# Designing a minibinder for an OmpR/PhoB-type domain

The target is an OmpR/PhoB-type domain-containing protein from Alphaproteobacteria.

Target sequence: MILDPDRHLCKWKEQVVKLTVTEFLMIKALILRPGHVKSRDQLMDAAYGESVFLDDRTIDSHIKRLRRKFRVIDPDFDQIETLYGIGYRYGND

Starting minibinder: DKEEALEYIIKQMKLLNFQFQDLLQNYLEDLGEEDSEEDEEHFKEQAQIFFENAEIYIYYYNILLQ

Folding the sequences together gives this model.
């Protein structure tokens, strides 16, 4: 996966994945330390910063949408892992 | 100062609006899926919180304009 924050650009397998600002910030937080678990609270902080009015169920919806967007390009995309009761993790590498 | 307070209120209302748009988009994209009744209830709960916060900021905004 390629992220370029200065250009708000995400690529998977040489194809552009169009992400919202929220989606981009979440995937950026996940790939910063591949293999490290991010809780829903950590992802909320990454996406929305200091003034959060939504509850953490919103994170689950964004993860579902992220997976769907990547799977349009790569149906076997499995890089975002759910750790039930803990949070989410990027990468098996 | 009054101008700083107004700028803060406007900033908070913009953040509320941004987060509500994410909530609404998630709800609309999930319509017709298995958990749509639970999604509707979650949306209603979160929308109520949004309107309550917006009402508070509108109240203070109007006070500062007096």
């Amino acid at each position: 996966m390629i992220l370029d924050p200065d250009r708000h650009l995400c690529k998977w397998k040489e194809q552009v994945v169009k992400l919202t600002v929220t989606e981009f910030l979440m995937i950026k937080a996940l790939i910063l330390r591949p293999g490290h678990v991010k809780s829903r609270d950590q992802l909320m902080d990454a996406a929305y910063g200091e003034s959060v009015f939504l509850d953490d169920r919103t994170i689950d919806s964004h993860i579902k949408r992220l997976r769907r967007k990547f799977r349009v390009i790569d149906p076997d995309f499995d890089q975002i892992e759910t750790l039930y009761g803990i949070g989410y993790r990027y990468g098996n590498d | 100062d009054k101008e700083e307070a107004l700028e803060y209120i406007i900033k908070q209302m913009k953040l509320l609006n941004f987060q509500f748009q994410d909530l609404l988009q998630n709800y609309l994209e999930d319509l017709g899926e298995e958990d749509s009744e639970e999604d509707e209830e979650h949306f209603k709960e979160q929308a109520q919180i949004f309107f309550e916060n917006a009402e508070i900021y509108i109240y203070y905004y109007n006070i500062l304009l007096q």

Every structure and effect described here comes from a prediction model, and no binding has been measured.

## Helix 1 and its partner helix

Q: What does Q19W/Q46Y do, with one mutation in each binder helix?

A: Predicted binding stays about the same. The model cannot place the starting design on the target with confidence, and exchanging two glutamines for aromatic residues leaves it just as unsure. The starting sequence remains the template, the design we build on and compare against.

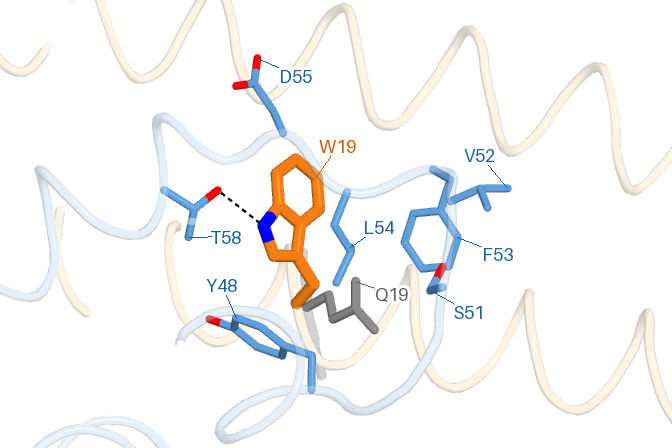
Q19W near target Y48, F53 and L54, with the old side chain in gray, the new one in orange and target residues in blue. Here and below, any dashes link polar atoms that lie close in one sampled model; the discussion ignores those that don't recur across predictions.

Q: How about D22H, in helix 1?

A: This design is predicted to bind more weakly. A small acid gives way to a larger, mostly neutral ring, but neither version docks reliably, so no contact explains the drop.

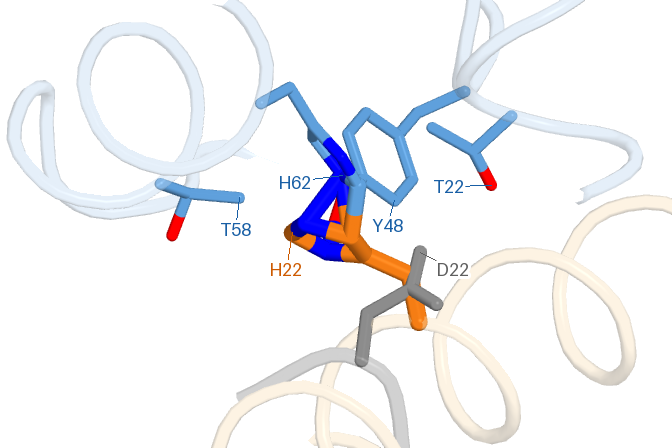
D22H with target T22, Y48, T58 and H62.

Q: What happens with L16A, also in helix 1?

A: The model predicts tighter binding. A credible pose appears, with binder A16 resting against F53, an aromatic residue on a target loop. Alanine suits a helix, and its small methyl group may let that ring approach more closely than leucine does. This design becomes the template.

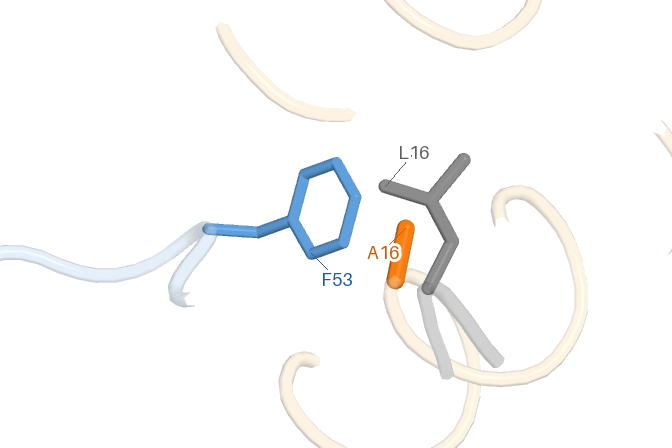
L16A beside target F53.

Q: How does N26D/Y57A, one mutation per helix, compare?

A: It is predicted to bind far more weakly. In the template, binder N26 lies against target S61 and R65 and hydrogen-bonds to H62 and R65, while binder Y57 leans on target F53. With both mutated, the pose becomes uncertain. Removing a ring from beside F53 could cost packing, and aspartate lacks asparagine's hydrogen-bond donor, but the two effects cannot be separated.

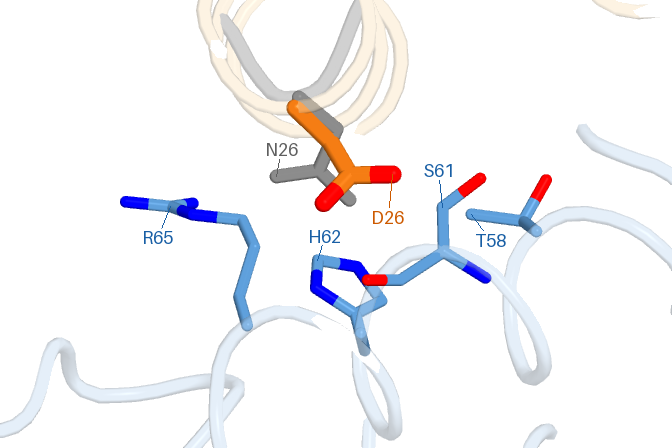
N26D, overlaid on the template's pose, with target S61, H62 and R65.

Q: What about reversing a helix 1 charge with E29R?

A: Much weaker binding is predicted. Binder E29 forms a salt bridge with target R65, whereas the arginine version has no dependable pose. The target helix here also carries K64, R68 and K69, so another positive charge is probably repelled.

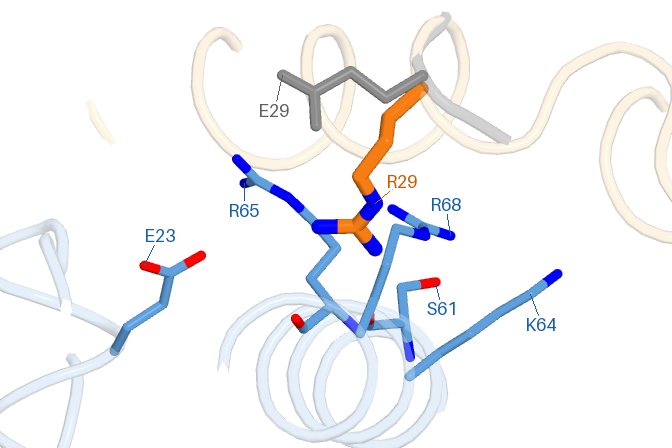
E29R, overlaid on the template's pose, with target K64, R65 and R68.

## Helix 2 and the connecting loop

Q: What does the helix 2 pair F50L/Y57F do?

A: The design is predicted to bind more tightly, and it becomes the template. Binder F50 has no lasting contact, but L50 nestles against target F53 and L54. Binder F57 keeps the contact with F53 that tyrosine made. Leucine may fit this hydrophobic patch better, though neither mutation is tested alone.

Other contacts shift too. Binder D30 and D35 gain salt bridges to target R65 and K64, and the binder's N26 backbone hydrogen-bonds to R65. Binder Q12 and L15 leave target F53, and binder D22 stops packing on target H62.

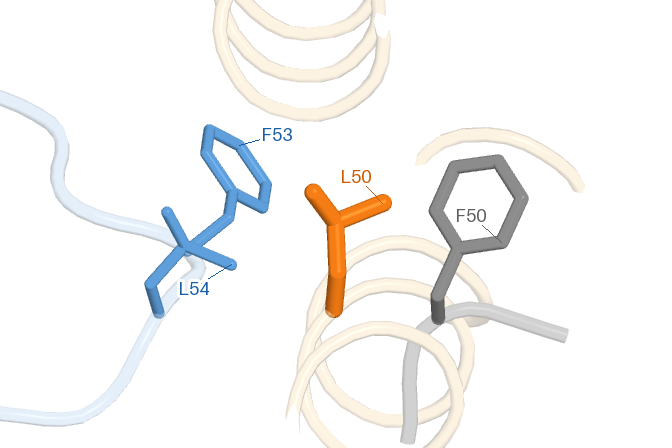
F50L with target F53 and L54.

Q: And N53K, in the same helix?

A: Binding is predicted to weaken. Binder N53 both touches target F53 and hydrogen-bonds to its backbone, and with lysine the model no longer settles on a pose. This template may depend on the short amide to hold the target loop.

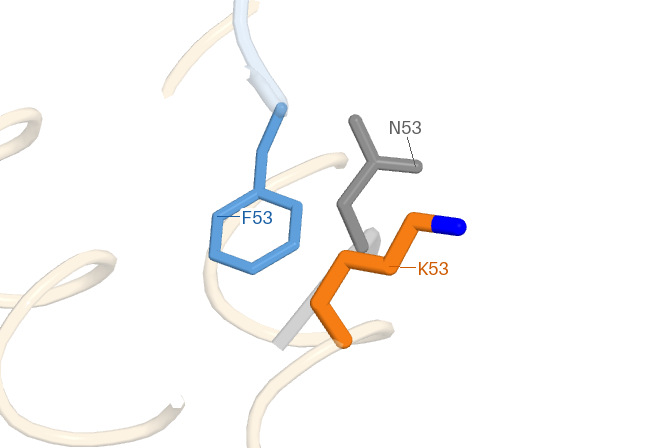
Binder mutation N53K beside target F53.

Q: What if N53K comes as part of N26G/E33T/I49V/N53K, spanning both helices and the loop?

A: Together, these are predicted to bind more tightly. Binder G26 gives up asparagine's side-chain contacts with target R65 but keeps the backbone hydrogen bond. In the loop, T33 grazes target R68, where E33 had no regular partner. Binder V49 only brushes target F53, whereas I49 packed against L54 and D55. Binder K53 lies against target F53 without the old hydrogen bond.

Along helix 1, Q19 gains a hydrogen bond to the target's L54 backbone, and D22 and Q25 meet target Y48 and T20, respectively. Binder E29, H42 and A54 lose their respective contacts with target R65, S61 and F53. The binder seems to reseat itself, which may explain why lysine is now tolerated. No single mutation can take the credit, and all four enter the template.

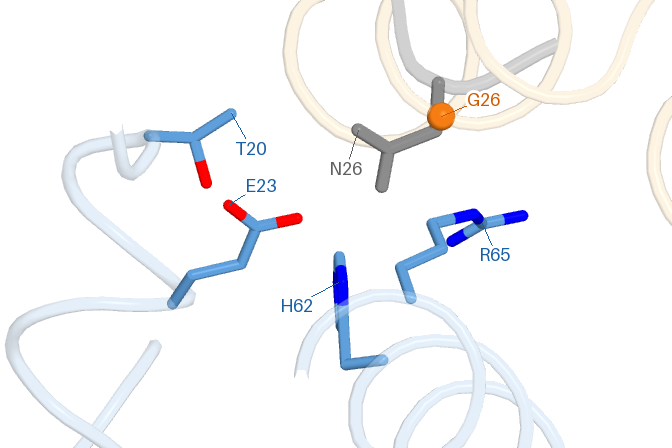
N26G with target T20, E23, H62 and R65.

## Along helix 1 and toward the edges

Q: Does K11R, early in helix 1, make a difference?

A: Predicted binding hardly moves. Lysine and arginine both form a salt bridge with target E50, so either positive side chain appears to serve. Binder Q12 adds a hydrogen bond to the same glutamate, to no clear benefit. The template keeps K11.

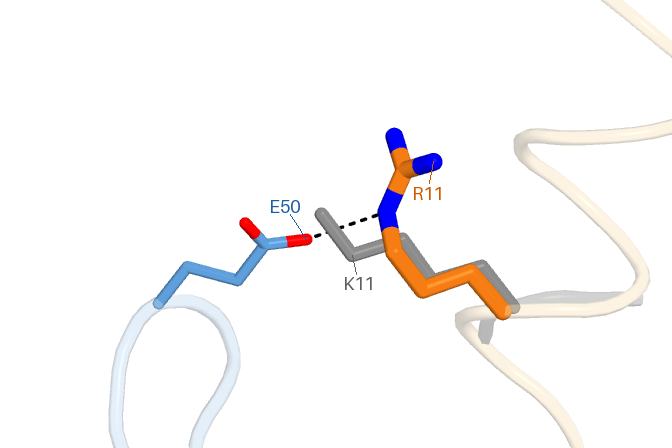
K11R beside target E50.

Q: What comes of L15S/D39S, a new serine in each helix?

A: Tighter binding is predicted, making this the new template. Binder L15 only skims target S51 and F53, while S15 hydrogen-bonds to the S51 backbone. A small hydroxyl plausibly suits that exposed loop edge.

Binder S39 gives up aspartate's salt bridge to target K64 and just grazes R65. Meanwhile, target R68 gains a backbone hydrogen bond with binder E29, packing with T33 and a salt bridge with D35, which stops packing against K64. The improvement could come from either site.

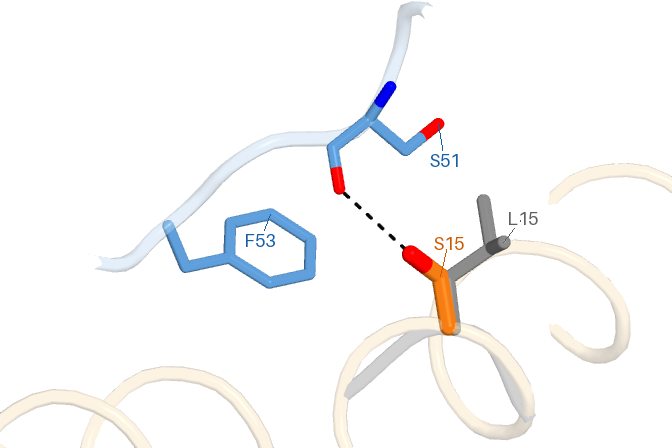
L15S with target S51 and F53.

Q: What about D1S/Y8W, at the binder's N-terminal end?

A: The pair is predicted to bind about as tightly as the template. Neither position holds a contact with the target, before or after. Binder F18 picks up a contact with target V21, but the outcome does not shift and neither mutation is kept.

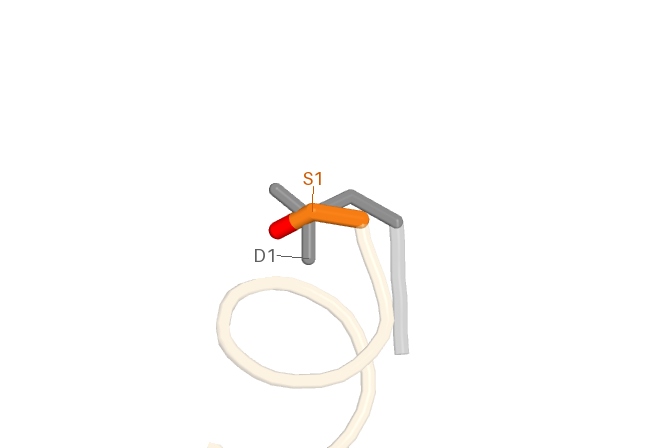
D1S, with no target residue close enough to draw.

Q: How does Q12N/D22A, which shortens two helix 1 side chains, fare?

A: It is predicted to bind more weakly. Binder N12 keeps glutamine's hydrogen bond to target S51 and adds packing on F53. Binder D22, however, hydrogen-bonds to target T22, Y48 and H62, and alanine retains only a touch on T22.

Binder H42 also loses target D55 and T58, and new contacts from binder K11 and S15 to target E50, and from binder F18 to target V21, do not compensate. The broken polar network at position 22 is the likelier cause, although D22A is not isolated.

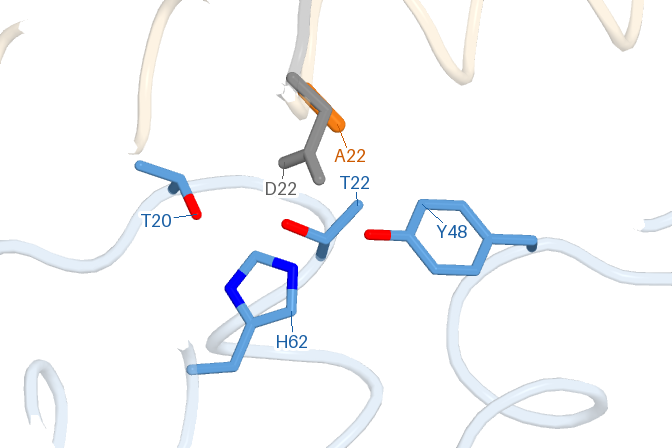
D22A with target T20, T22, Y48 and H62.

Q: What does D1S do alone?

A: Predicted binding is essentially unchanged. Neither aspartate nor serine at the binder's tip engages the target. This also suggests that the earlier pairing with Y8W was not hiding two opposing effects.

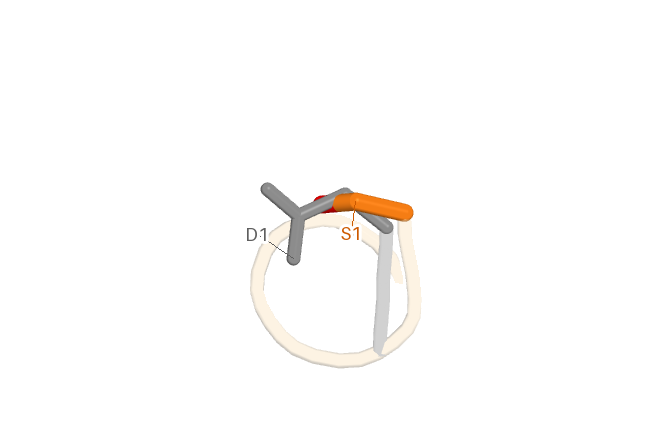
D1S on its own, with no target residue in range.

Q: And L28K, late in helix 1?

A: The model predicts much the same binding. Leucine and lysine both stay clear of the target, which probably explains why a positive charge is tolerated here but not next door at binder position 29. The template keeps L28.

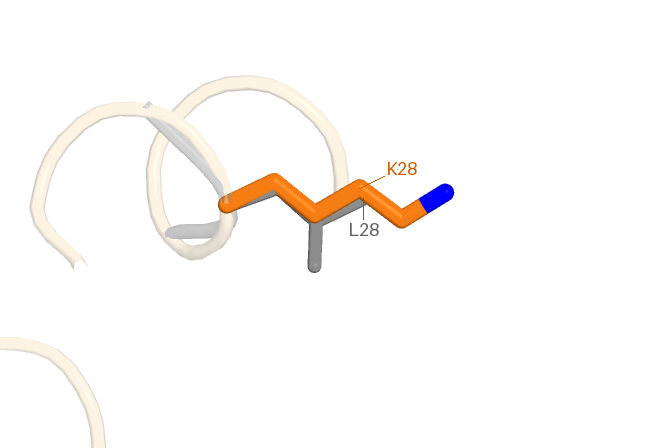
L28K, with no target residue near enough to show.

Q: What happens when K44E/Q48E makes helix 2 more acidic?

A: There is no real change in predicted binding, and the template stays. Neither binder position contacts the target in either form. Negative charge apparently needs to sit within reach of the target's basic residues to help.

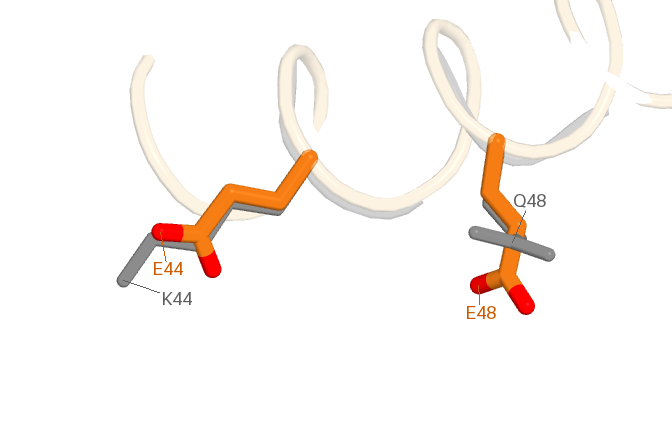
K44E and Q48E, with no target residue close enough to draw.

## The middle of the binding face

Q: What do four aromatics do in Q19F/D22W/G26W/T33Y, along helix 1 and the loop?

A: The design is predicted to bind far more weakly, and the model can no longer place it reliably. In the template, binder Q19 packs against target Y48, V52 and L54 and hydrogen-bonds to the backbone of S51, F53 and L54. Phenylalanine's ring cannot make those bonds.

Binder D22's polar network, G26's backbone bond to target R65 and T33's packing on target R68 are disturbed at the same time. Crowding and lost hydrogen bonds probably both contribute.

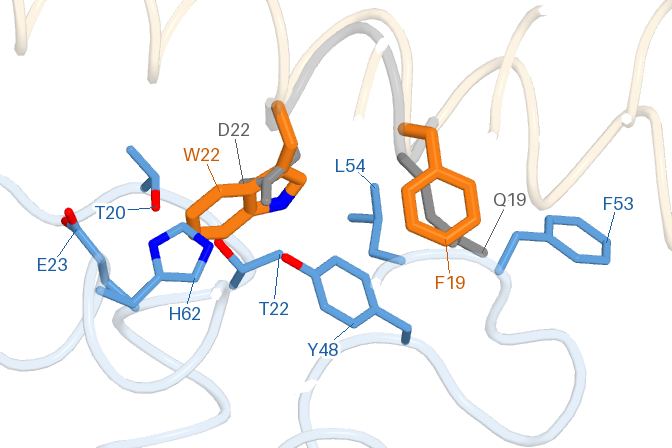
Q19F and D22W, overlaid on the template's pose, with target T22, Y48, L54 and H62.

Q: What about A16I/D22W, both in helix 1?

A: Here, too, predicted binding is much weaker. Binder I16 still touches target F53, as alanine does. Binder W22 hydrogen-bonds to target T22 and H62 and adds packing on L54 and H62, but loses aspartate's bond to Y48. Binder H42 loses its bond to target D55, while binder D35 regains packing on target K64.

The contact changes alone explain little of so large a drop. Either bulkier residue may strain the fit, consistent with the earlier results for L16A and D22H.

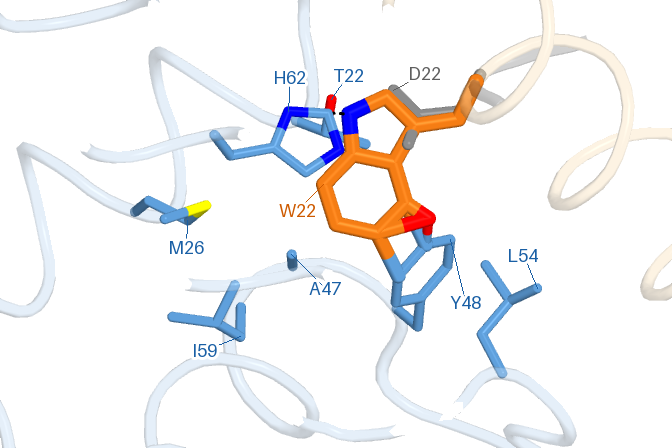
D22W with target T22, Y48, L54 and H62.

Q: How does F18M/Y27H/L50E/K53H, two mutations per helix, turn out?

A: Binding is predicted to weaken sharply. Binder F18 rests on target Y48, a contact that methionine does not hold. Binder E50 scarcely reaches target F53, where leucine covered both F53 and L54. The histidines change little: binder 27 still grazes target R65, and binder 53 still lies against target F53.

Binder Q46 also stops packing on target D55, while binder Q19 gains target F53. Lost hydrophobic packing and a charge beside a nonpolar patch are plausible causes, though neither is tested separately.

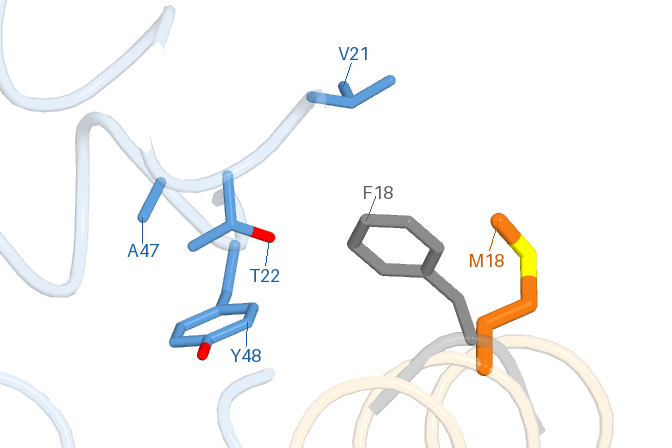
F18M with target V21, T22, A47 and Y48.

Q: What does E29W do at the end of helix 1?

A: It is predicted to bind more weakly. Binder E29 sits close to the like-charged target E23, but it also forms a salt bridge with K69 and a backbone hydrogen bond with R68. Tryptophan merely brushes R68, and binder T33 loses its packing there too.

Binder F18 and Q19 gain contacts with target V21 and F53, without making up the difference. As with E29R, the acid seems valuable beside this basic helix.

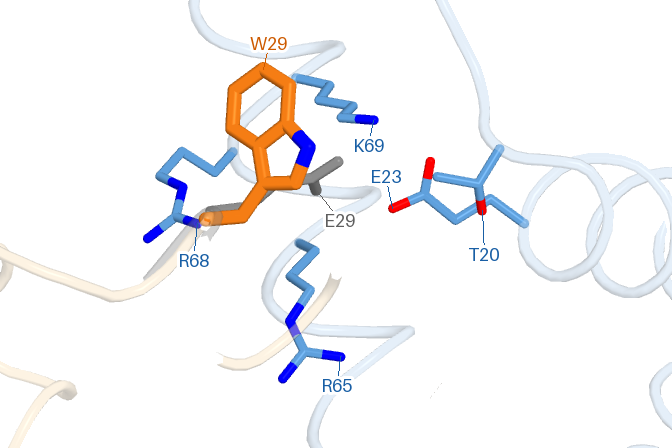
E29W with target E23, R65, R68 and K69.

## The interface as a whole

The best design is the template made by L15S/D39S, carrying L15S/L16A/N26G/E33T/D39S/I49V/F50L/N53K/Y57F in all. It has a confidently modelled interface and is predicted to bind far more tightly than the start.

Final minibinder: DKEEALEYIIKQMKSANFQFQDLLQGYLEDLGTEDSEESEEHFKEQAQVLFEKAEIFIYYYNILLQ

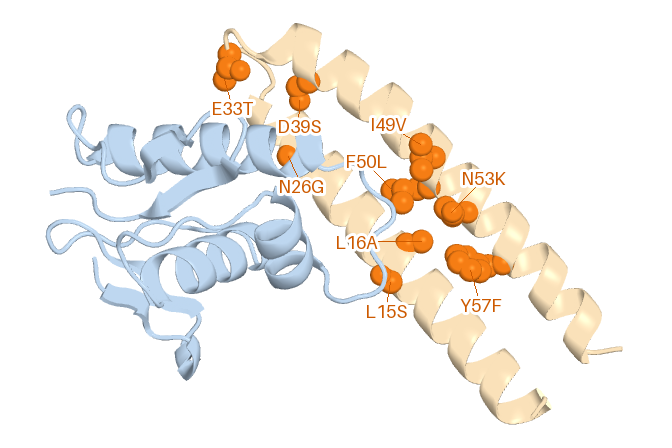
The final complex, with the target in pale blue, the binder in pale orange and side chains that differ from the start as orange spheres.

The predictions favor close, mostly hydrophobic packing around target F53 and L54. The binder supplies a small A16, together with L23, L50, F57 and the side chain of K53, while its F18 covers target Y48. The gain from L16A is the only one traced to a single mutation.

Beside that patch, they favor polar side chains of modest size. Binder Q12 and S15 bond to target S51, Q19 to the target loop's backbone, and H42 and Q46 to target D55. Binder D22 links target T22, Y48 and H62, and every design that replaces it is predicted to bind more weakly.

Facing target K64, R65, R68 and K69, the predictions favor acids at binder positions 29, 30, 35 and 38, with compact G26 and T33 nearby. They argue against bulk at binder positions 16 and 22, a positive or aromatic residue at 29, and probably a charge at 50. The mutations tried away from the interface, at binder positions 1, 8, 28, 44 and 48, make little predicted difference.